The target was a short-subunit dehydrogenase from Nocardioides.

Target sequence: MSSVSLLSPASTSLTPTHSVHFLDMVEDQLGPLDVLVNNAGIIPTGHAHEEDDAVTRRQVEINVLGVIFGTKLALQRMLPRRAGHIINTASLAGELPVPGLATYCGTKFAVIGFTEAARQEYRNSGVQLSTVRPTFTNTELVAGTTGAKGLRNAEPEEIARATAELIERPRPFVRVTRLAGGMVAAMKFVPGRLASALGSTLGTDSVFLDDVDMGARQAYLDRIRNN

Starting binder sequence: MDREERREYIELLAIFAIAVQQGEEELAEAVKRAIRKLLKEEEEDEEGDEYRRRYGRRQEELLEYVMEQSEEGDTFFVAVFKRRRR

Here is the predicted structure of the unmutated complex.
Amino acid sequence: MSSVSLLSPASTSLTPTHSVHFLDMVEDQLGPLDVLVNNAGIIPTGHAHEEDDAVTRRQVEINVLGVIFGTKLALQRMLPRRAGHIINTASLAGELPVPGLATYCGTKFAVIGFTEAARQEYRNSGVQLSTVRPTFTNTELVAGTTGAKGLRNAEPEEIARATAELIERPRPFVRVTRLAGGMVAAMKFVPGRLASALGSTLGTDSVFLDDVDMGARQAYLDRIRNN
Amino acid sequence: MDREERREYIELLAIFAIAVQQGEEELAEAVKRAIRKLLKEEEEDEEGDEYRRRYGRRQEELLEYVMEQSEEGDTFFVAVFKRRRR
């Protein structure tokens, strides 16, 4: 029987001991680790100079270190068997920066860069590495935002479907949704002055700055700050 | 478990991971029930397979552990997928 397991390593204190114990438990109960998906991320919004230092630190700890540590532990188990697949949740914001999300974009660029470097390093090892690069989901992570003109947030099911496809047919990355992914790919070839003009016209410049319902957003930000 | 059932199982686990990460307890519980139903149907199709019954119980225990251990924004999920023999 094929088995698929969910791992949620505890907390902001991402010690190797806690993660090793969980992975040992999973392997004892369900068999050798075949696929690890590192699904982590928080999305604080606002002007970069006004971001709370604690929130800045949390983003790096969760979005970057959480992925790196999870990847290292998975590699330690997969490399001896010459088999496995590591999938890191990145974002389209890791390919095309978004105003109001400066630190977040930096963390997702880091995830993409880290995963690509590791993918090339281990290309002959039997272990595959990939990223899932979604647009934003319709969840609390984007609470208080209305989305950009002509773009919608992804549903959790769409991200899950893309992840399942990636598990079945490994590739370096997958973008979600197809529309948003195609637009990001195209925009990477656009000169910066034109990209800025398009961002203003489509409203993407202000989604996380001017168009935010701060009541809904503040609750999310308070949870990030107090954890 | 055939290819389509395996795909559904993987998708349900991924939705579960997202729901737990985001504090969506109702969705997480609903998805856990869907996973249980899918695993029970597989068990019934293979009469007398005690290994598959134990596997379903172990998977349910792991899902509950994840829900108990999850913190907002820290959710990872692990998919264990054995290759089909040829």

All structures and binding effects described here were computed rather than measured, and they may be mistaken.

## Trial 1: A14N

The A14N variant was predicted to bind more tightly than the starting design. In the binder's first helix, A14 had only rested against target A160. Asparagine kept that contact and reached far enough to hydrogen-bond with target N39, which plausibly explained the gain. Nearby, binder E11 settled against target A160 and A164, while binder I10 left A164. The variant became the running best.

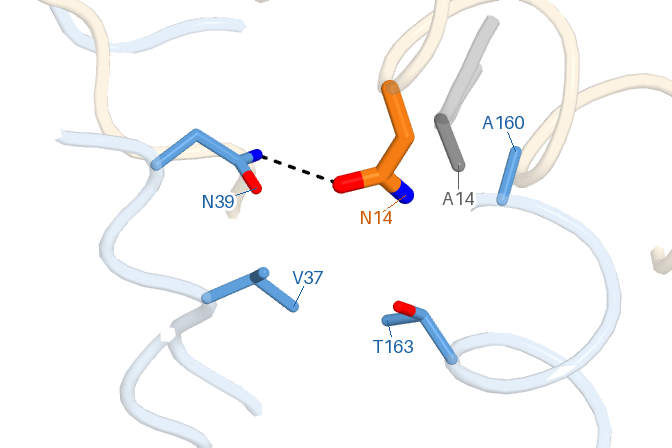
Binder mutation A14N near target V37, N39, A160 and T163, with the old side chain in gray, the new one in orange and target residues in blue. Only one of the repeated predictions is pictured each time, with dashes for its possible hydrogen bonds; the text follows the consensus of the predictions, so the two can differ.

## Trial 2: R3K/E24K

Following R3K/E24K, predicted binding was far weaker. Binder R3, in the first helix, had only grazed target E168, while binder E24, in the loop after that helix, had lain against target T139 and hydrogen-bonded to the backbone of E140. The variant could not be placed reliably on the target, so neither the charge reversal at position 24 nor the milder change at position 3 could be blamed. Neither mutation was kept.

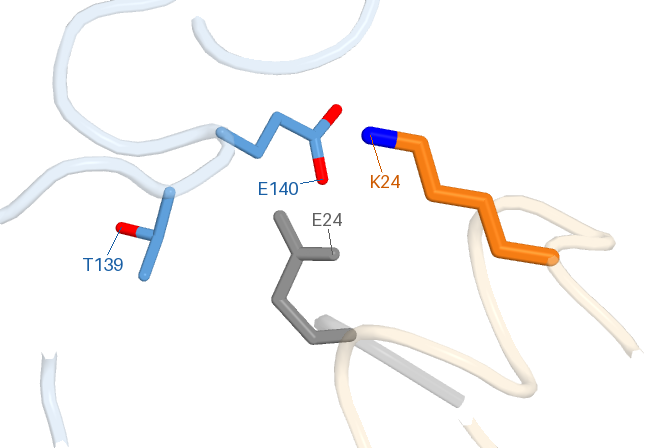
Binder mutation E24K near target T139 and E140, with the variant laid onto the earlier design's pose.

## Trial 3: L63Q/V66I

The computed result for L63Q/V66I was a large loss in affinity. Binder L63 and V66, both in the third helix, had packed against target L6. Glutamine put a polar group into this hydrophobic contact and isoleucine added bulk. Either might have disturbed it, but no dependable bound structure emerged to show how. The running best remained A14N.

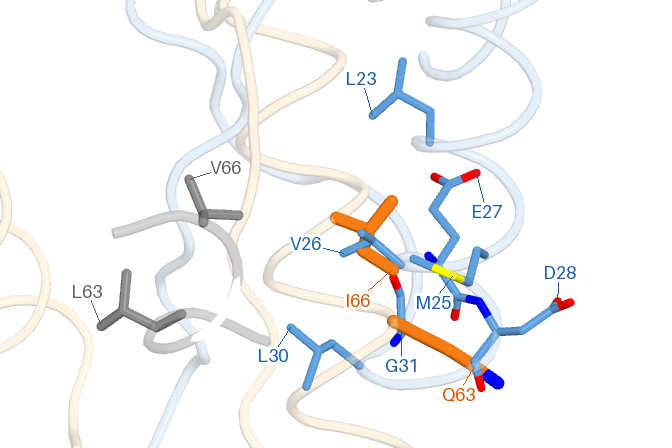
Binder mutations L63Q and V66I laid onto the earlier design's pose, with target residues including L23, V26 and L30.

## Trial 4: N14L/D74E/V80I

In short, N14L/D74E/V80I was predicted to improve binding. Leucine at binder position 14 gave up the hydrogen bond to target N39 but packed against target V37 and T163 as well as A160, suggesting that this largely nonpolar site suited a hydrophobic side chain. In the loop before the binder's strand, D74 had made no lasting contact, whereas E74 touched target P9. Within the strand, I80 retained the packing on target V4 and V35 and the backbone pairing with D34 and V35, and also reached target I167.

The added packing could account for the gain, although the share of each mutation was unknown. All three were carried forward.

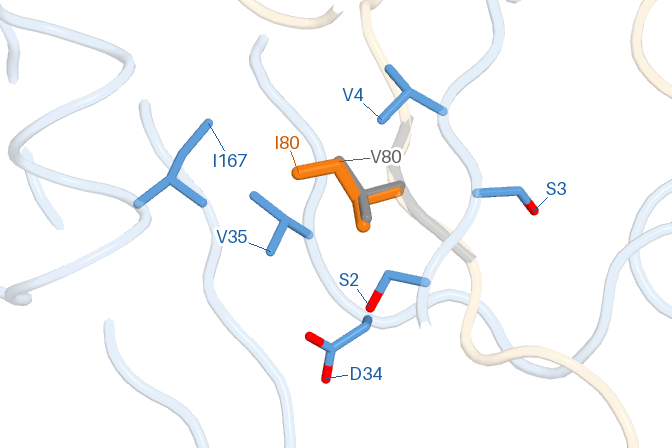
Binder mutation V80I among target residues including V4, D34, V35 and I167.

## Trial 5: E24K/F77E

The predicted effect of E24K/F77E was stronger binding. Binder K24 lost the hydrogen bond to the backbone of target E140, but stayed against T139, reached P156 and formed a salt bridge with E155. A positive charge plausibly suited this acidic part of the target.

Just before the binder's strand, F77 had paired with the backbone of target L7 and packed against L7, T12, L36, N38 and G70. E77 paired with target S8 instead and lay against A10, L36, V37 and N38. Neither mutation was isolated, but E24K was evidently acceptable in this setting, despite trial 2. The variant became the running best.

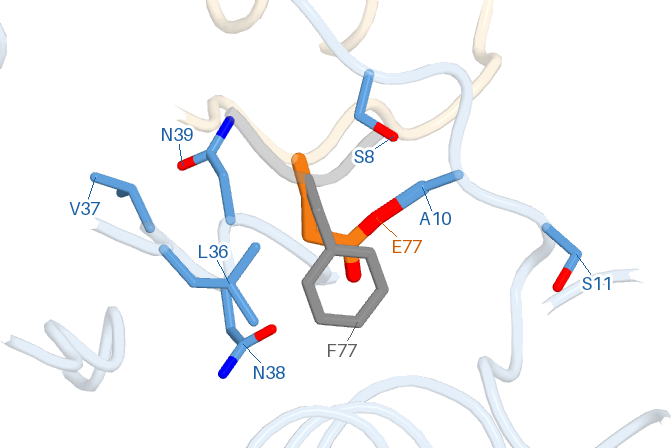
Binder mutation F77E among target residues including S8, A10, L36, V37 and N38.

## Trial 6: F16M/Y55I/Q59A

The modelled consequence of F16M/Y55I/Q59A was greatly weakened binding. In the binder's first helix, F16 had packed against target L7, whereas methionine merely brushed L6. In the third helix, Y55 and Q59 had both packed against target V4 and hydrogen-bonded to the target backbone, at L30 and S5 respectively, and Y55 had also covered the L30 side chain. Isoleucine and alanine cannot form side-chain hydrogen bonds and made only glancing contacts. The combined loss of grip around the target's N-terminal segment probably explained the result, and the mutations were discarded.

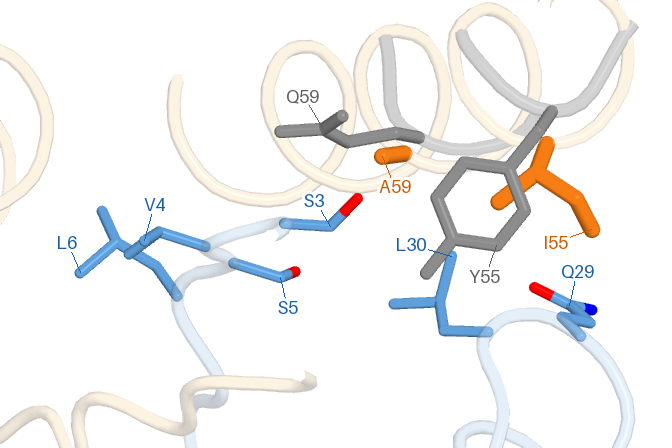
Binder mutations Y55I and Q59A near target residues including V4, S5 and L30.

## Trial 7: L14Y/R84L

The L14Y/R84L variant was predicted to bind far less tightly than the running best. Tyrosine at binder position 14 kept target A160 but lost V37 and T163, perhaps because the ring was too large for the space leucine had filled. In the binder's tail, R84 had hydrogen-bonded to the backbone of target E27 and D28 and rested on G31. Leucine could not supply those bonds and only skimmed target M1 and S2. Either loss might have dominated, and neither mutation was retained.

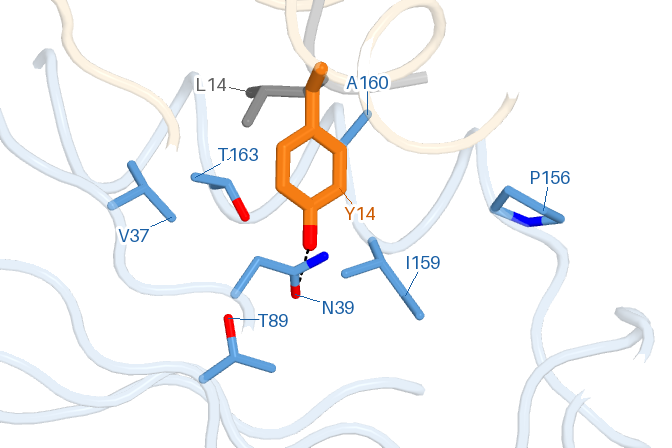
Binder mutation L14Y among target residues including V37, A160 and T163.

## Trial 8: Y55W

Following Y55W, predicted binding was about as strong as before. Like tyrosine, tryptophan at this position in the binder's third helix packed against target V4 and L30 and hydrogen-bonded to the L30 backbone. An aromatic ring bearing a hydrogen-bond donor therefore seemed to serve in either form. With no clear gain, Y55 was kept.

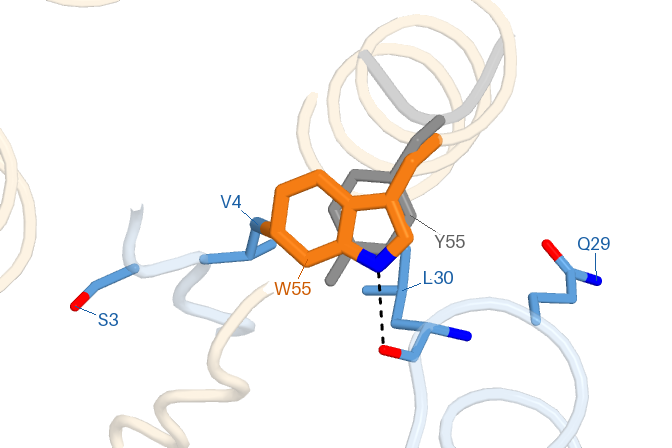
Binder mutation Y55W near target S3, V4, Q29 and L30.

## Trial 9: Y55W/R58Q/E72N

For Y55W/R58Q/E72N, the predictions indicated no real difference in affinity. Binder W55 this time packed against target M1 and hydrogen-bonded to S3, in place of the tyrosine's contacts with V4 and L30. Position 58 of the same helix remained at the fringe of target Q29 and L30. In the following loop, E72N removed a negative charge close to target E140 but made no persistent contact. Relieving that repulsion brought no net benefit in this combination, and the running best was unchanged.

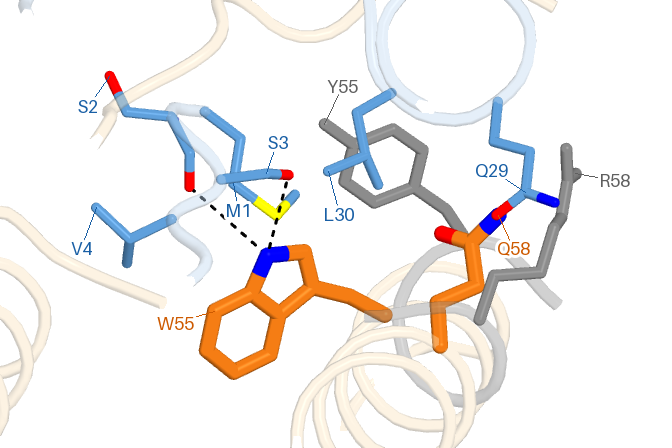
Binder mutations Y55W and R58Q near target residues including M1, S3, Q29 and L30.

## Trial 10: R3K/L14E/A79N

In brief, R3K/L14E/A79N was expected to bind much worse. Binder R3 had formed a salt bridge with target E168, L14 had filled the site at target V37, A160 and T163, and A79, in the strand, had paired with the backbone of target L6. No trustworthy bound structure was obtained. A charge in the nonpolar site at position 14 was a plausible cause, as was a larger, polar residue in the strand. R3K had also been present in trial 2, which likewise gave no reliable structure, but it was never tested alone. The variant was set aside.

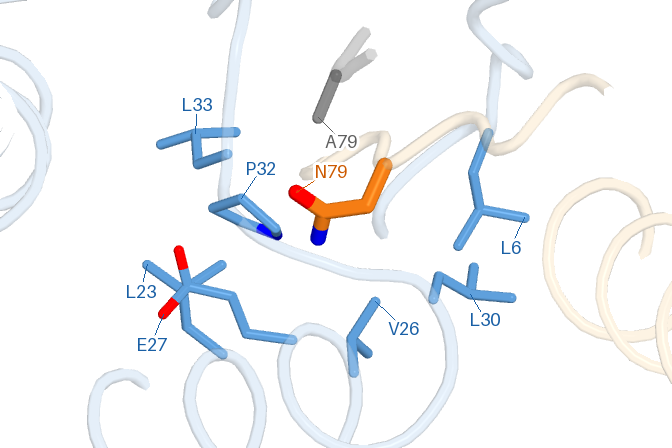
Binder mutation A79N laid onto the earlier design's pose, with target residues including L6, L23, V26 and L33.

## Trial 11: F76Y

F76Y was predicted to make binding neither stronger nor weaker. Binder F76, in the loop before the strand, had loosely touched target L7 to A10 and N39. Tyrosine packed more closely against target S8 and P9, but its hydroxyl found no hydrogen-bond partner on the target. The extra packing apparently mattered little, and F76 was retained.

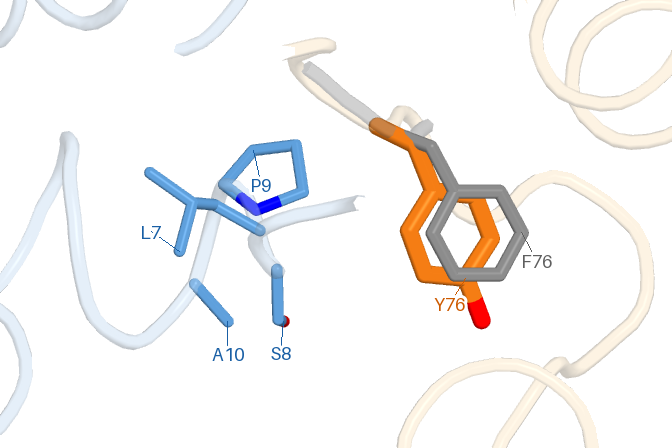
Binder mutation F76Y beside target L7, S8, P9 and A10.

## Trial 12: A17L

The computed consequence of A17L was weakened binding. Binder A17, in the first helix, had sat at the edge of target L7 and N39. Leucine established no stable target contact, and binder L14 and E77 lost their packing on target V37 and L36, respectively. The larger side chain may have displaced its neighbors without adding anything itself. Alanine was kept.

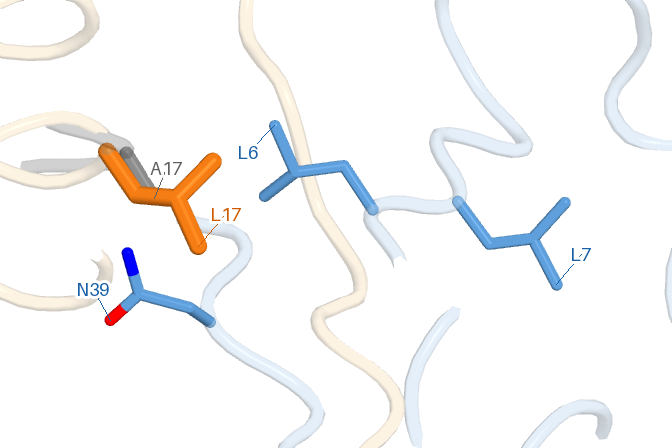
Binder mutation A17L near target L6, L7 and N39.

## Trial 13: L63I/E77R

The L63I/E77R variant was predicted to bind much less tightly than the running best. Binder L63 had packed against target L6 and L7, and its β-branched isomer held neither. Binder R77 lost the backbone pairing with target S8 and extended toward target L14, hydrogen-bonding to S19, N38 and the backbone of G66. The binder shifted on the target, and its own L14 left target V37. The new hydrogen bonds apparently did not compensate for these losses, and neither mutation was carried forward.

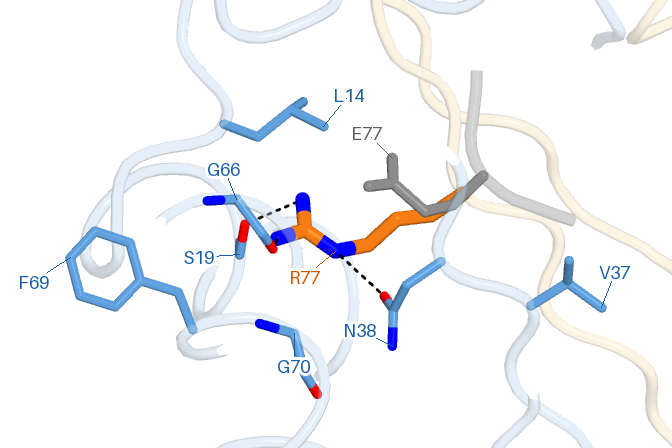
Binder mutation E77R among target residues including L14, S19, N38 and G66.

## Trial 14: E11I/K82P

Following E11I/K82P, modelled binding was weaker. In the binder's first helix, I11 kept the glutamate's contact with target A164 and added R161, while binder R7 lost A164. Just after the strand, binder K82 had paired with the backbone of target P32. Proline, which lacks a backbone NH, lost that pairing, although it packed against target P32 and D34 and its backbone hydrogen-bonded to S3. Disruption at the end of the strand was a possible cause, but the mutations were not separated. Both were dropped.

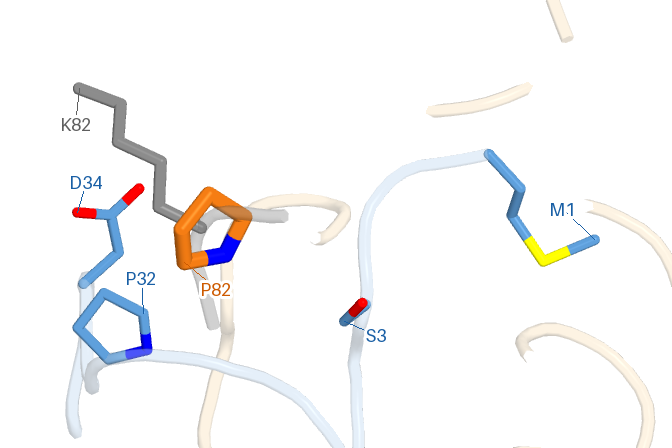
Binder mutation K82P near target M1, S3, P32 and D34.

## Trial 15: Q22K/E77Y

The predictions for Q22K/E77Y pointed to a loss in affinity. Binder Q22, at the end of the first helix, had packed against target T137, T139 and L141, whereas lysine only grazed G41. Binder Y77 resembled the earlier phenylalanine, pairing with the backbone of target L7 instead of S8 and packing against L7, L36, N38 and G70. It also hydrogen-bonded to the backbone of target G66. Either the lost packing at position 22 or the altered pairing could have been responsible, and the running best stood.

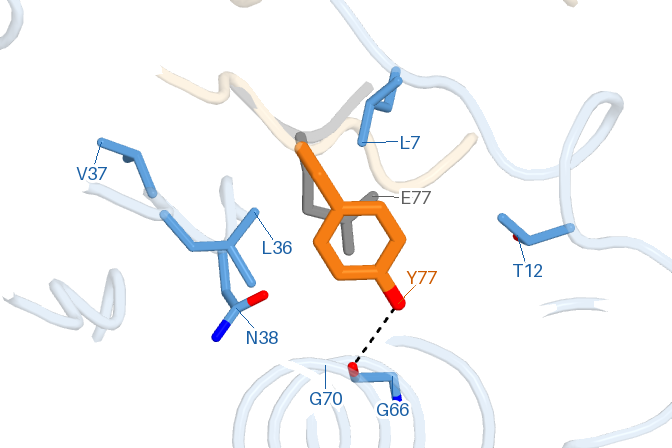
Binder mutation E77Y among target residues including L7, L36, N38, G66 and G70.

## Trial 16: Y65I/K82Y

In short, Y65I/K82Y was predicted to worsen binding. Binder Y65, in the third helix, had made no sustained target contact, and isoleucine only brushed target V4 and S5. Binder Y82 exchanged the backbone pairing with target P32 for packing and a backbone hydrogen bond at D34, while binder F81 lost target L23. As in trial 14, loss of the P32 pairing accompanied a poorer prediction, although a contribution from the other mutation could not be excluded. The variant was not adopted.

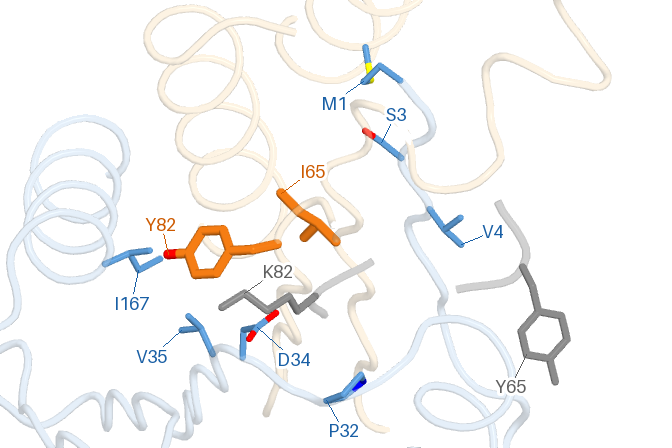
Binder mutations Y65I and K82Y near target residues including V4, P32 and D34.

## Final design

The best design overall came from trial 5 and differed from the start by A14L/E24K/D74E/F77E/V80I. Its interface was modelled with confidence, and it was predicted to bind far better than the starting design.

Final binder sequence: MDREERREYIELLLIFAIAVQQGKEELAEAVKRAIRKLLKEEEEDEEGDEYRRRYGRRQEELLEYVMEQSEEGETFEVAIFKRRRR

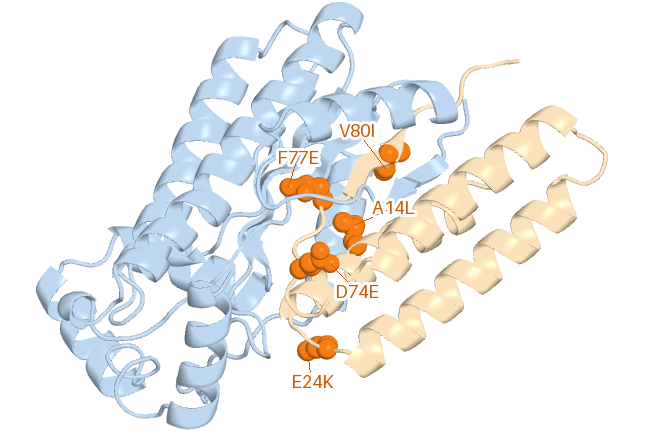
The final complex, with the target in pale blue, the binder in pale orange and side chains that differ from the start as orange spheres.

## What the predictions favored

Along the binder's first helix, the predictions favored a medium-sized hydrophobic residue at position 14, against target V37, A160 and T163, and a small one at position 17. Binder I15 and I18 covered target P156, Q21 hydrogen-bonded to the target backbone at N39 and G41, and Q22 lay against T137, T139 and L141. Positive side chains met the acidic patches, with binder R3 and R7 at target E168 and binder K24 at target E155.

The target's N-terminal segment was best served by hydrophobic packing from binder F16, L63 and V66, an aromatic hydrogen-bond donor at position 55 and glutamine at position 59. Binder residues 77 to 82 paired with the target backbone at V4, L6, S8, P32 and D34 to V37. The preferred design had glutamate at position 77, hydrophobic residues from 78 to 81, lysine at 82, and arginine at 84 to bond with the target backbone at E27 and D28.

The predictions argued against leucine at binder position 17 and showed no gain from Y55W or F76Y. Less certainly, because these mutations came in combinations, they disfavored an aromatic or acidic residue at position 14, smaller side chains at 55 and 59, replacement of L63, arginine or tyrosine at 77, and changes that broke the backbone pairing at 82.